The target is the protein component of ribonuclease P from Brachymonas, part of the enzyme that trims precursor tRNAs. Its site combines a helix near the N terminus, neighbouring strands and a basic loop.

Target sequence: MQRLQNSAQFQAVMQGSIVGRTPHFVLHALHWLPTPDDHAGAGFAASGQRPLFRAGRHCGVLVPKRWARRAVTRSTIKRQMRAVAAAHAGQIPEQTAVVIRLRSAFDRKRFISATSDALRVAVRTELEQLFSRACWQDLRPVAGVPLHPAGARAASTPNPPAATPSGTMRAAP

The starting design is a two-helix minibinder of 67 residues: HLTRKEKEKKLEKIQNELFEIWFEEVSDFLEKLRKKGMINAKQFSALFAALLKSFTAAMNAMRKAVL

Structure prediction before any mutation:
Amino acid sequence: MQRLQNSAQFQAVMQGSIVGRTPHFVLHALHWLPTPDDHAGAGFAASGQRPLFRAGRHCGVLVPKRWARRAVTRSTIKRQMRAVAAAHAGQIPEQTAVVIRLRSAFDRKRFISATSDALRVAVRTELEQLFSRACWQDLRPVAGVPLHPAGARAASTPNPPAATPSGTMRAAP
Amino acid sequence: HLTRKEKEKKLEKIQNELFEIWFEEVSDFLEKLRKKGMINAKQFSALFAALLKSFTAAMNAMRKAVL
Repeated sequence: MQRLQNSAQFQAVMQGSIVGRTPHFVLHALHWLPTPDDHAGAGFAASGQRPLFRAGRHCGVLVPKRWARRAVTRSTIKRQMRAVAAAHAGQIPEQTAVVIRLRSAFDRKRFISATSDALRVAVRTELEQLFSRACWQDLRPVAGVPLHPAGARAASTPNPPAATPSGTMRAAP
Repeated sequence: HLTRKEKEKKLEKIQNELFEIWFEEVSDFLEKLRKKGMINAKQFSALFAALLKSFTAAMNAMRKAVL
């Protein structure tokens, strides 16, 4: 599963569907039909259009500072988000990008005296619920892979290695 | 003198940073409206989607103008 690499990818996914919701998390998804551009002889390169996503599955994470003030807390939540997404990757349809978003703060009064392990367990447990409830069967595809904006025709590289995706608003590799 | 590839990399980094700021500020603003009772949860979601669509259009226009 590849990481989202830039804000354009995040924006596209967050304008898609909400497939899951829990008290602290939202799961956004964007699903598309494969584009048979090579068969038409007027492929992306010929038209100057560039696909916004490579084939396969993609995941981005958003942990707003307003809901997690400390950087170590944000990094912990992001690691849990990525771990749960990886564990459930087989449930995500091909040609789908997802964003996991923190939507509210965990109750600081209940976790002030708790160790980071207690917060980590609460985060992990709720993320497992989020992915267990996700409505993948209701997710309808758009007609083809979303495209880069017209002014962004720069050389897109081949599909990035799945092992080292990079993206915005995430913990460093 | 920057190449097109160099301009695109720099612009992408700037737009990534701008999106983080935008997301934090817009989410905070809409939550303030909701807490004051000026909007409900459905209106919050609709306004956020509309503002995100507008932000995306502005970022696309900026890319077109710069690149």

The site's helix runs through Ser7, Gln11 and Gln15, the strands carry Leu62 and Arg101, and the loop includes Pro64 to Trp67. None of these binders has been made or assayed, so all structures and binding effects are predictions. Each round applies one or two swaps to the parent sequence, the best design so far.

## Round 1: E24W+T56Y

As modelled, E24W+T56Y is a large loss for binding. In the parent sequence, Glu24 on helix 1 hydrogen-bonds to the backbone of target Lys65 and Arg66, and Thr56 on helix 2 to target Gln11 and Gln15. The variant cannot be placed reliably, so disruption of these bonds by the bulky rings is only an inference. Neither swap is kept.

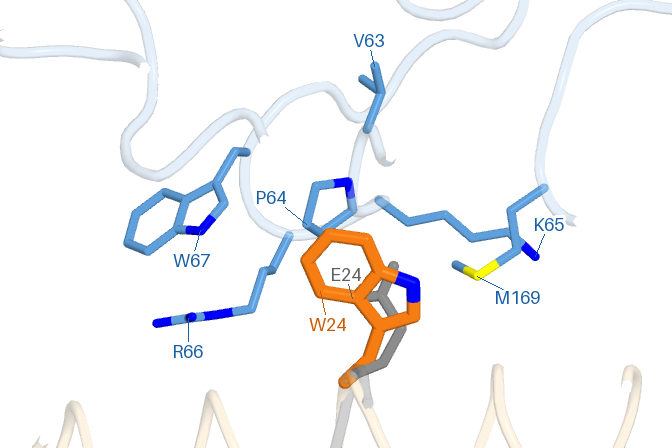
E24W overlaid on the earlier pose near target Pro64, Lys65 and Arg66, with the old side chain gray, the new one orange and target residues blue. Only one of the repeated predictions is pictured each time, with dashes for its possible hydrogen bonds; the text follows the consensus of the predictions, so the two can differ.

## Round 2: D28R

The swap is D28R, and the predicted hold on the target is tighter. Binder Asp28, on helix 1, forms a salt bridge with target Arg66. Arginine still lies against that residue but brings two positive charges together, so the contacts do not explain the gain. D28R enters the parent sequence.

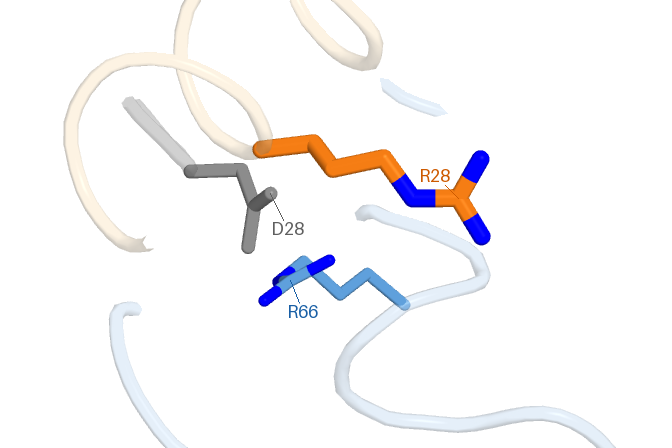
D28R beside target Arg66.

## Round 3: S45E

Variant S45E gives a large gain in predicted affinity. Binder Ser45, on helix 2, has no lasting contact, whereas glutamate forms a salt bridge with target Arg101, the likely source of the gain. The binder also shifts: its Phe19 replaces its Phe23 against target Met14, and its Arg28 eases away from target Arg66. S45E is carried forward.

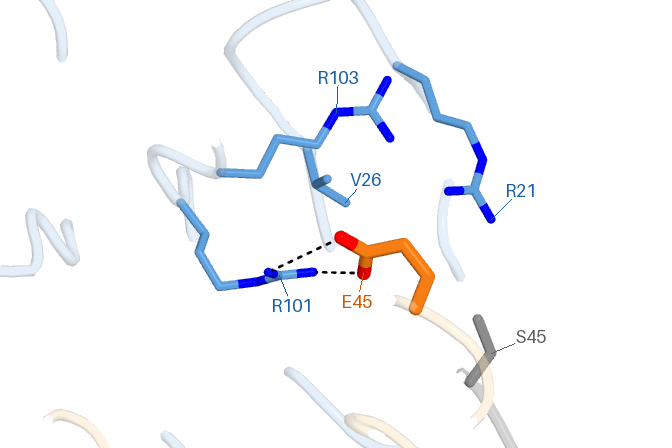
S45E with target Arg21, Val26, Arg101 and Arg103.

## Round 4: T56Y

Carrying T56Y, the binder is predicted to bind far worse than the parent sequence. Binder Thr56 hydrogen-bonds to target Gln11 and Gln15. Tyrosine rests against target Ala8, Gln11 and Pro149 but makes neither bond, suggesting that extra packing cannot replace a small, well-placed hydroxyl. Threonine stays.

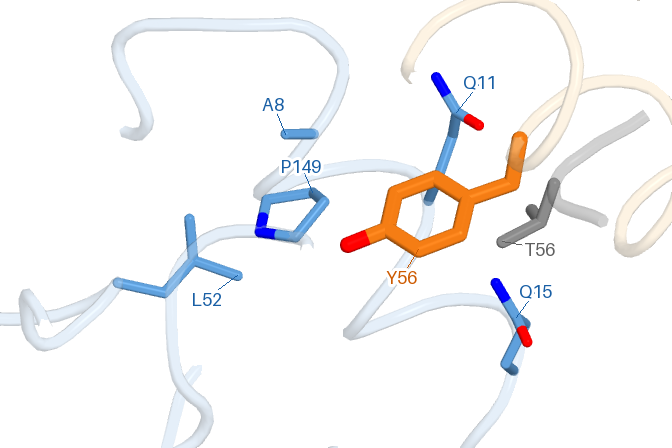
T56Y among target Ala8, Gln11, Gln15 and Pro149.

## Round 5: N16L+E20T

The computed effect of N16L+E20T on binding is strongly negative. On helix 1, binder Asn16 hydrogen-bonds to the backbone and side chain of target Ser7, and binder Glu20 to the backbone of target Ser166. The variant docks differently, with leucine against target Ser7 and Phe10 and threonine against target Leu62 and Pro64. The lost hydrogen bonds may have set the orientation, although the two swaps are not separated here. Both are dropped.

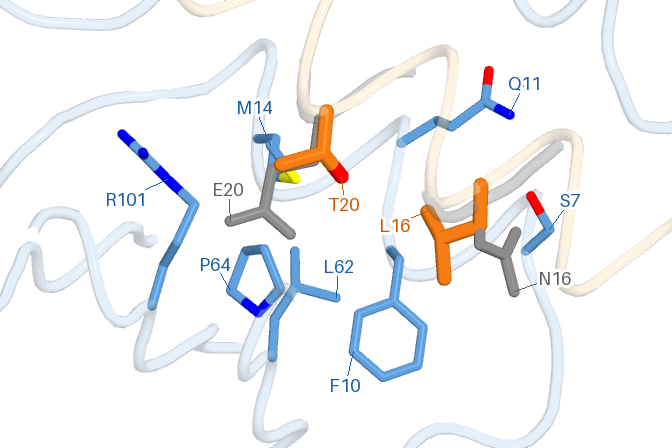
N16L+E20T, with the old binder overlaid on the new pose, near target Ser7, Phe10, Leu62 and Pro64.

## Round 6: E24W

Predicted binding after E24W is far worse than that of the parent sequence. Binder Glu24 lies against target Pro64, Lys65 and Thr168 and hydrogen-bonds to the Lys65 backbone. Tryptophan, lacking a carboxylate to accept that bond, touches only target Arg66. The binder shifts and its Glu45 trades target Arg101 for Arg21, so Glu24 probably helps position both helices. The swap is discarded.

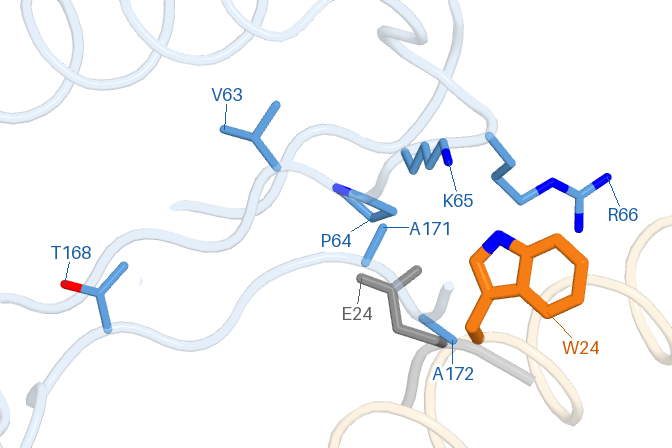
E24W beside target Val63, Pro64, Lys65, Arg66 and Thr168.

## Round 7: E45D

By prediction, E45D is a loss for binding. Binder Glu45 pairs with target Arg101, while aspartate pairs with target Arg21 and touches Ile18. The charge is unchanged, so the shorter side chain probably lacks the reach for Arg101. Glutamate stays.

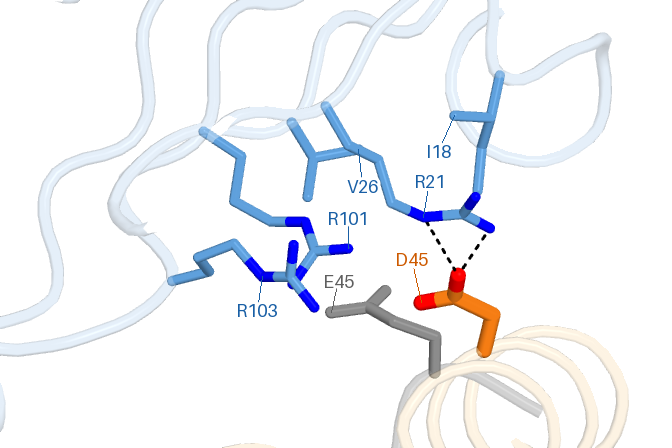
E45D with target Ile18, Arg21 and Arg101.

## Round 8: R28D+K42D

The swaps are R28D+K42D, and the modelled hold on the target is tighter. Binder Arg28 only grazes target Arg66, and the return to aspartate restores their salt bridge. Binder position 42, on helix 2, has no stable contact before or after, though an acid may suit this basic surface. Neither swap can take sole credit, particularly as round 2 favored arginine in an earlier background. Both enter the parent sequence.

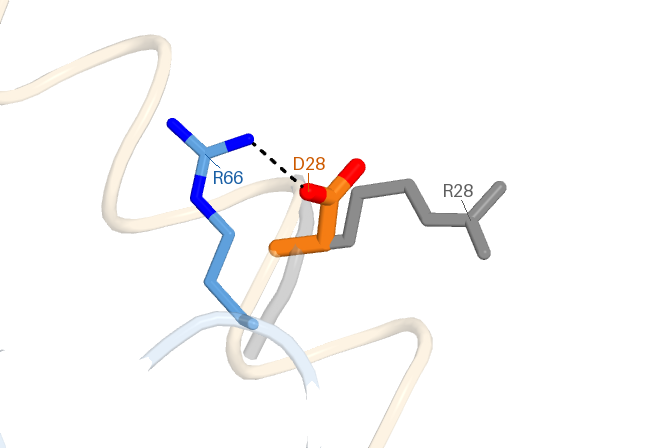
R28D beside target Arg66.

## Round 9: F44D+F48W

Variant F44D+F48W shows a large loss in predicted affinity. On helix 2, binder Phe44 leans on target Trp67, a contact that aspartate gives up. Tryptophan at binder position 48 keeps the phenylalanine's partners, target Met14 and Arg101. Lost aromatic packing, added bulk or both could be responsible. Neither swap is kept.

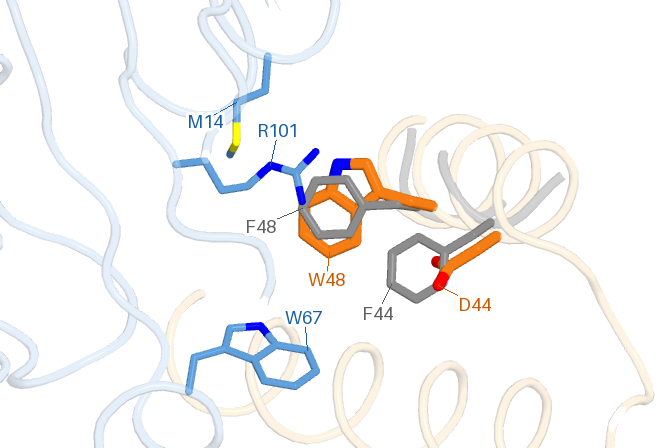
F44D+F48W with target Met14, Trp67 and Arg101.

## Round 10: F23Y+L52Y

With F23Y+L52Y, the binder is expected to bind far worse than the parent sequence. Binder Phe23, on helix 1, sits against target Leu62, Pro64 and Arg101, and binder Leu52, on helix 2, against target Gln11, Met14 and Gln15. The variant has no dependable docked structure. Burying hydroxyls in these packed positions may be costly, but that remains conjecture. The pair is dropped.

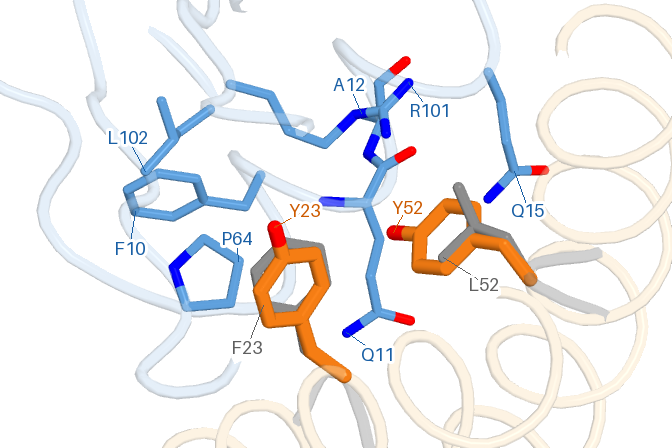
F23Y+L52Y overlaid on the earlier pose near target Phe10, Gln11, Gln15, Pro64 and Arg101.

## Round 11: R4K+L52F

The predicted effect of R4K+L52F on binding is negative. Binder Arg4, early in helix 1, only brushes target Gly151 and Ala152, and lysine makes no lasting contact. Phenylalanine at binder position 52 keeps leucine's partners, but binder Glu8 loses its salt bridge to target Arg50, and binder Phe44 leaves target Trp67. The larger ring may disturb the fit, though its effect is not isolated. The parent sequence is unchanged.

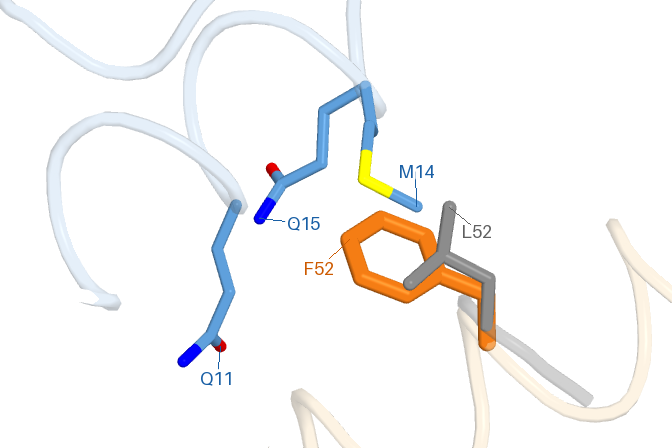
L52F against target Gln11, Met14 and Gln15.

## Round 12: N16H

After N16H, computed binding is far worse than that of the parent sequence. Histidine still touches target Ser7 but loses the hydrogen bonds of binder Asn16 and its contact with target Asn6. Packing on target Met14 and Trp67 also thins. The ring apparently cannot reproduce the amide's bonding geometry, and asparagine stays.

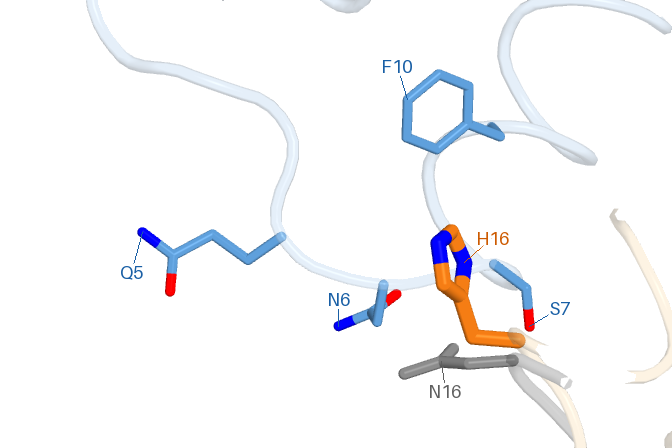
N16H with target Gln5, Asn6, Ser7 and Phe10.

## Round 13: F19Y+E45L

As modelled, F19Y+E45L is a large loss for binding. Binder Phe19, on helix 1, nestles among target Ser7, Phe10, Gln11 and Met14, while binder Glu45 pairs with target Arg101. No trustworthy pose emerges for the variant. Leucine cannot form the salt bridge, and tyrosine may crowd the target helix, so either could contribute. Both are discarded.

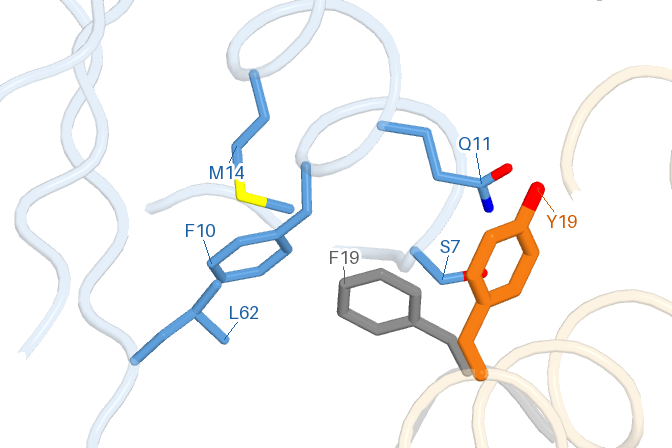
F19Y overlaid on the earlier pose among target Ser7, Phe10, Gln11 and Met14.

## Round 14: S27D+K32R

The swaps are S27D+K32R, and the predicted hold is looser. On helix 1, binder Ser27 rests on target Trp67, and aspartate hydrogen-bonds to it instead. Binder Lys32 scarcely reaches target Arg66, whereas arginine brings its positive charge close. That repulsion, or the packing lost by binder Phe19, Phe44 and Phe48, may outweigh the new bond. Neither swap is kept.

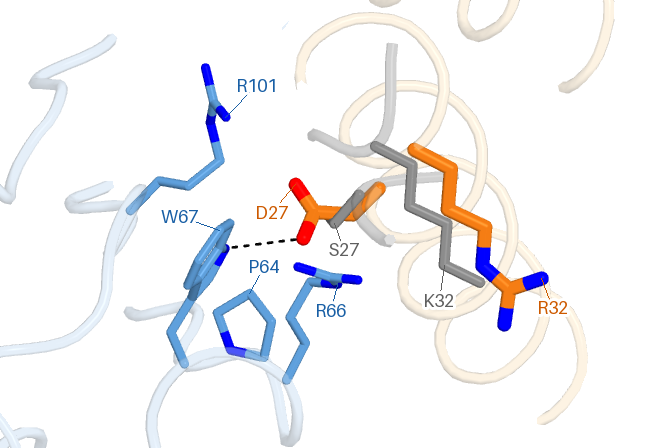
S27D+K32R near target Pro64, Arg66, Trp67 and Arg101.

## Round 15: A46E

Variant A46E is at about parity with the parent sequence in predicted affinity. Neither side chain at this helix 2 position steadily touches the target. Binder Asp42 gains a salt bridge to target Arg21 while binder Glu8 loses its bridge to target Arg50, changes that may cancel. Alanine stays.

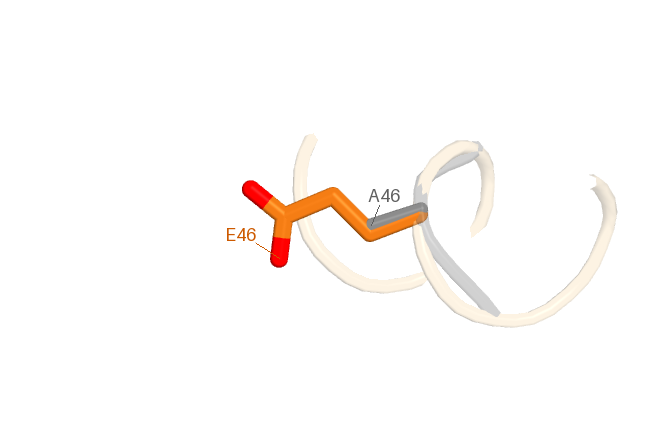
A46E, with no target residue near enough to draw.

## Round 16: N16S+N60L

Carrying N16S+N60L, the binder is predicted to bind far worse than the parent sequence. Serine at binder position 16 keeps the bond to the backbone of target Ser7 but loses the one to its side chain, along with the contact with target Asn6. Binder Asn60, on helix 2, lies against target Pro149, which leucine only skims. A cost at position 16 would agree with round 12, but either swap may contribute. Both are dropped.

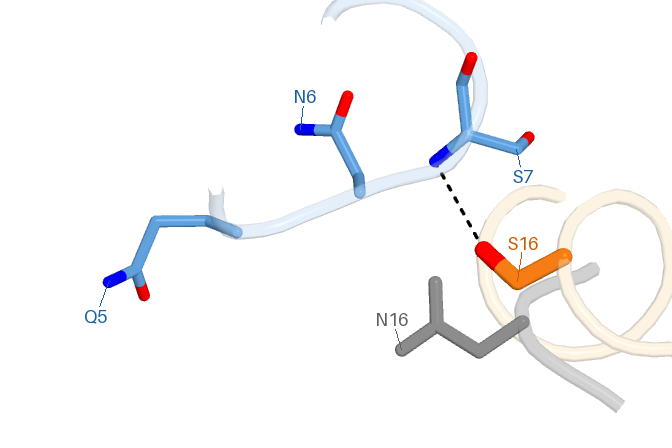
N16S beside target Gln5, Asn6 and Ser7.

## Best design and target preferences

The best design comes from round 8. It differs from the start by K42D+S45E and is predicted to bind far better.

Final sequence: HLTRKEKEKKLEKIQNELFEIWFEEVSDFLEKLRKKGMINADQFEALFAALLKSFTAAMNAMRKAVL

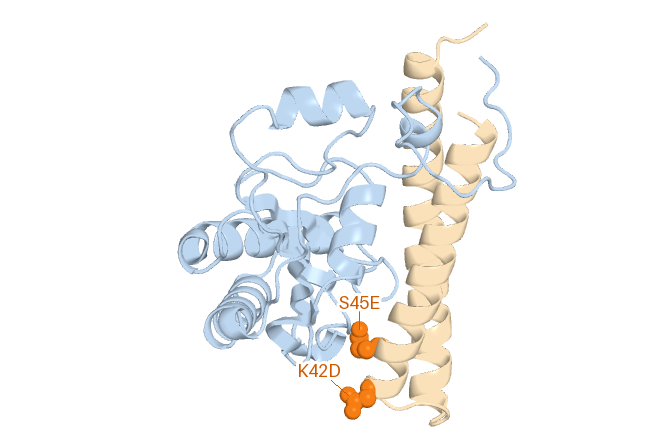
The final complex, with the target pale blue, the binder pale orange and the K42D+S45E side chains as orange spheres.

The predictions favor a hydrophobic centre surrounded by closely fitted polar side chains. Single swaps give the clearest support for four binder residues. Asn16 offers an amide to target Ser7, Glu24 a carboxylate to the backbone of target Lys65, Glu45 a long acid to target Arg101, and Thr56 a small hydroxyl-bearing side chain to target Gln11 and Gln15.

In the centre, binder Phe19, Phe23, Phe44, Phe48 and Leu52 cover target Phe10, Met14, Leu62, Pro64 and Trp67. The predictions favor keeping them, although the evidence comes only from paired swaps. The preferred charge at binder position 28 is unsettled, and position 46 tolerates an acid without clear benefit. The changes to avoid, as modelled, are rings at binder positions 16, 24 and 56, a shorter acid at 45 and, less certainly, added bulk or polarity in the hydrophobic centre.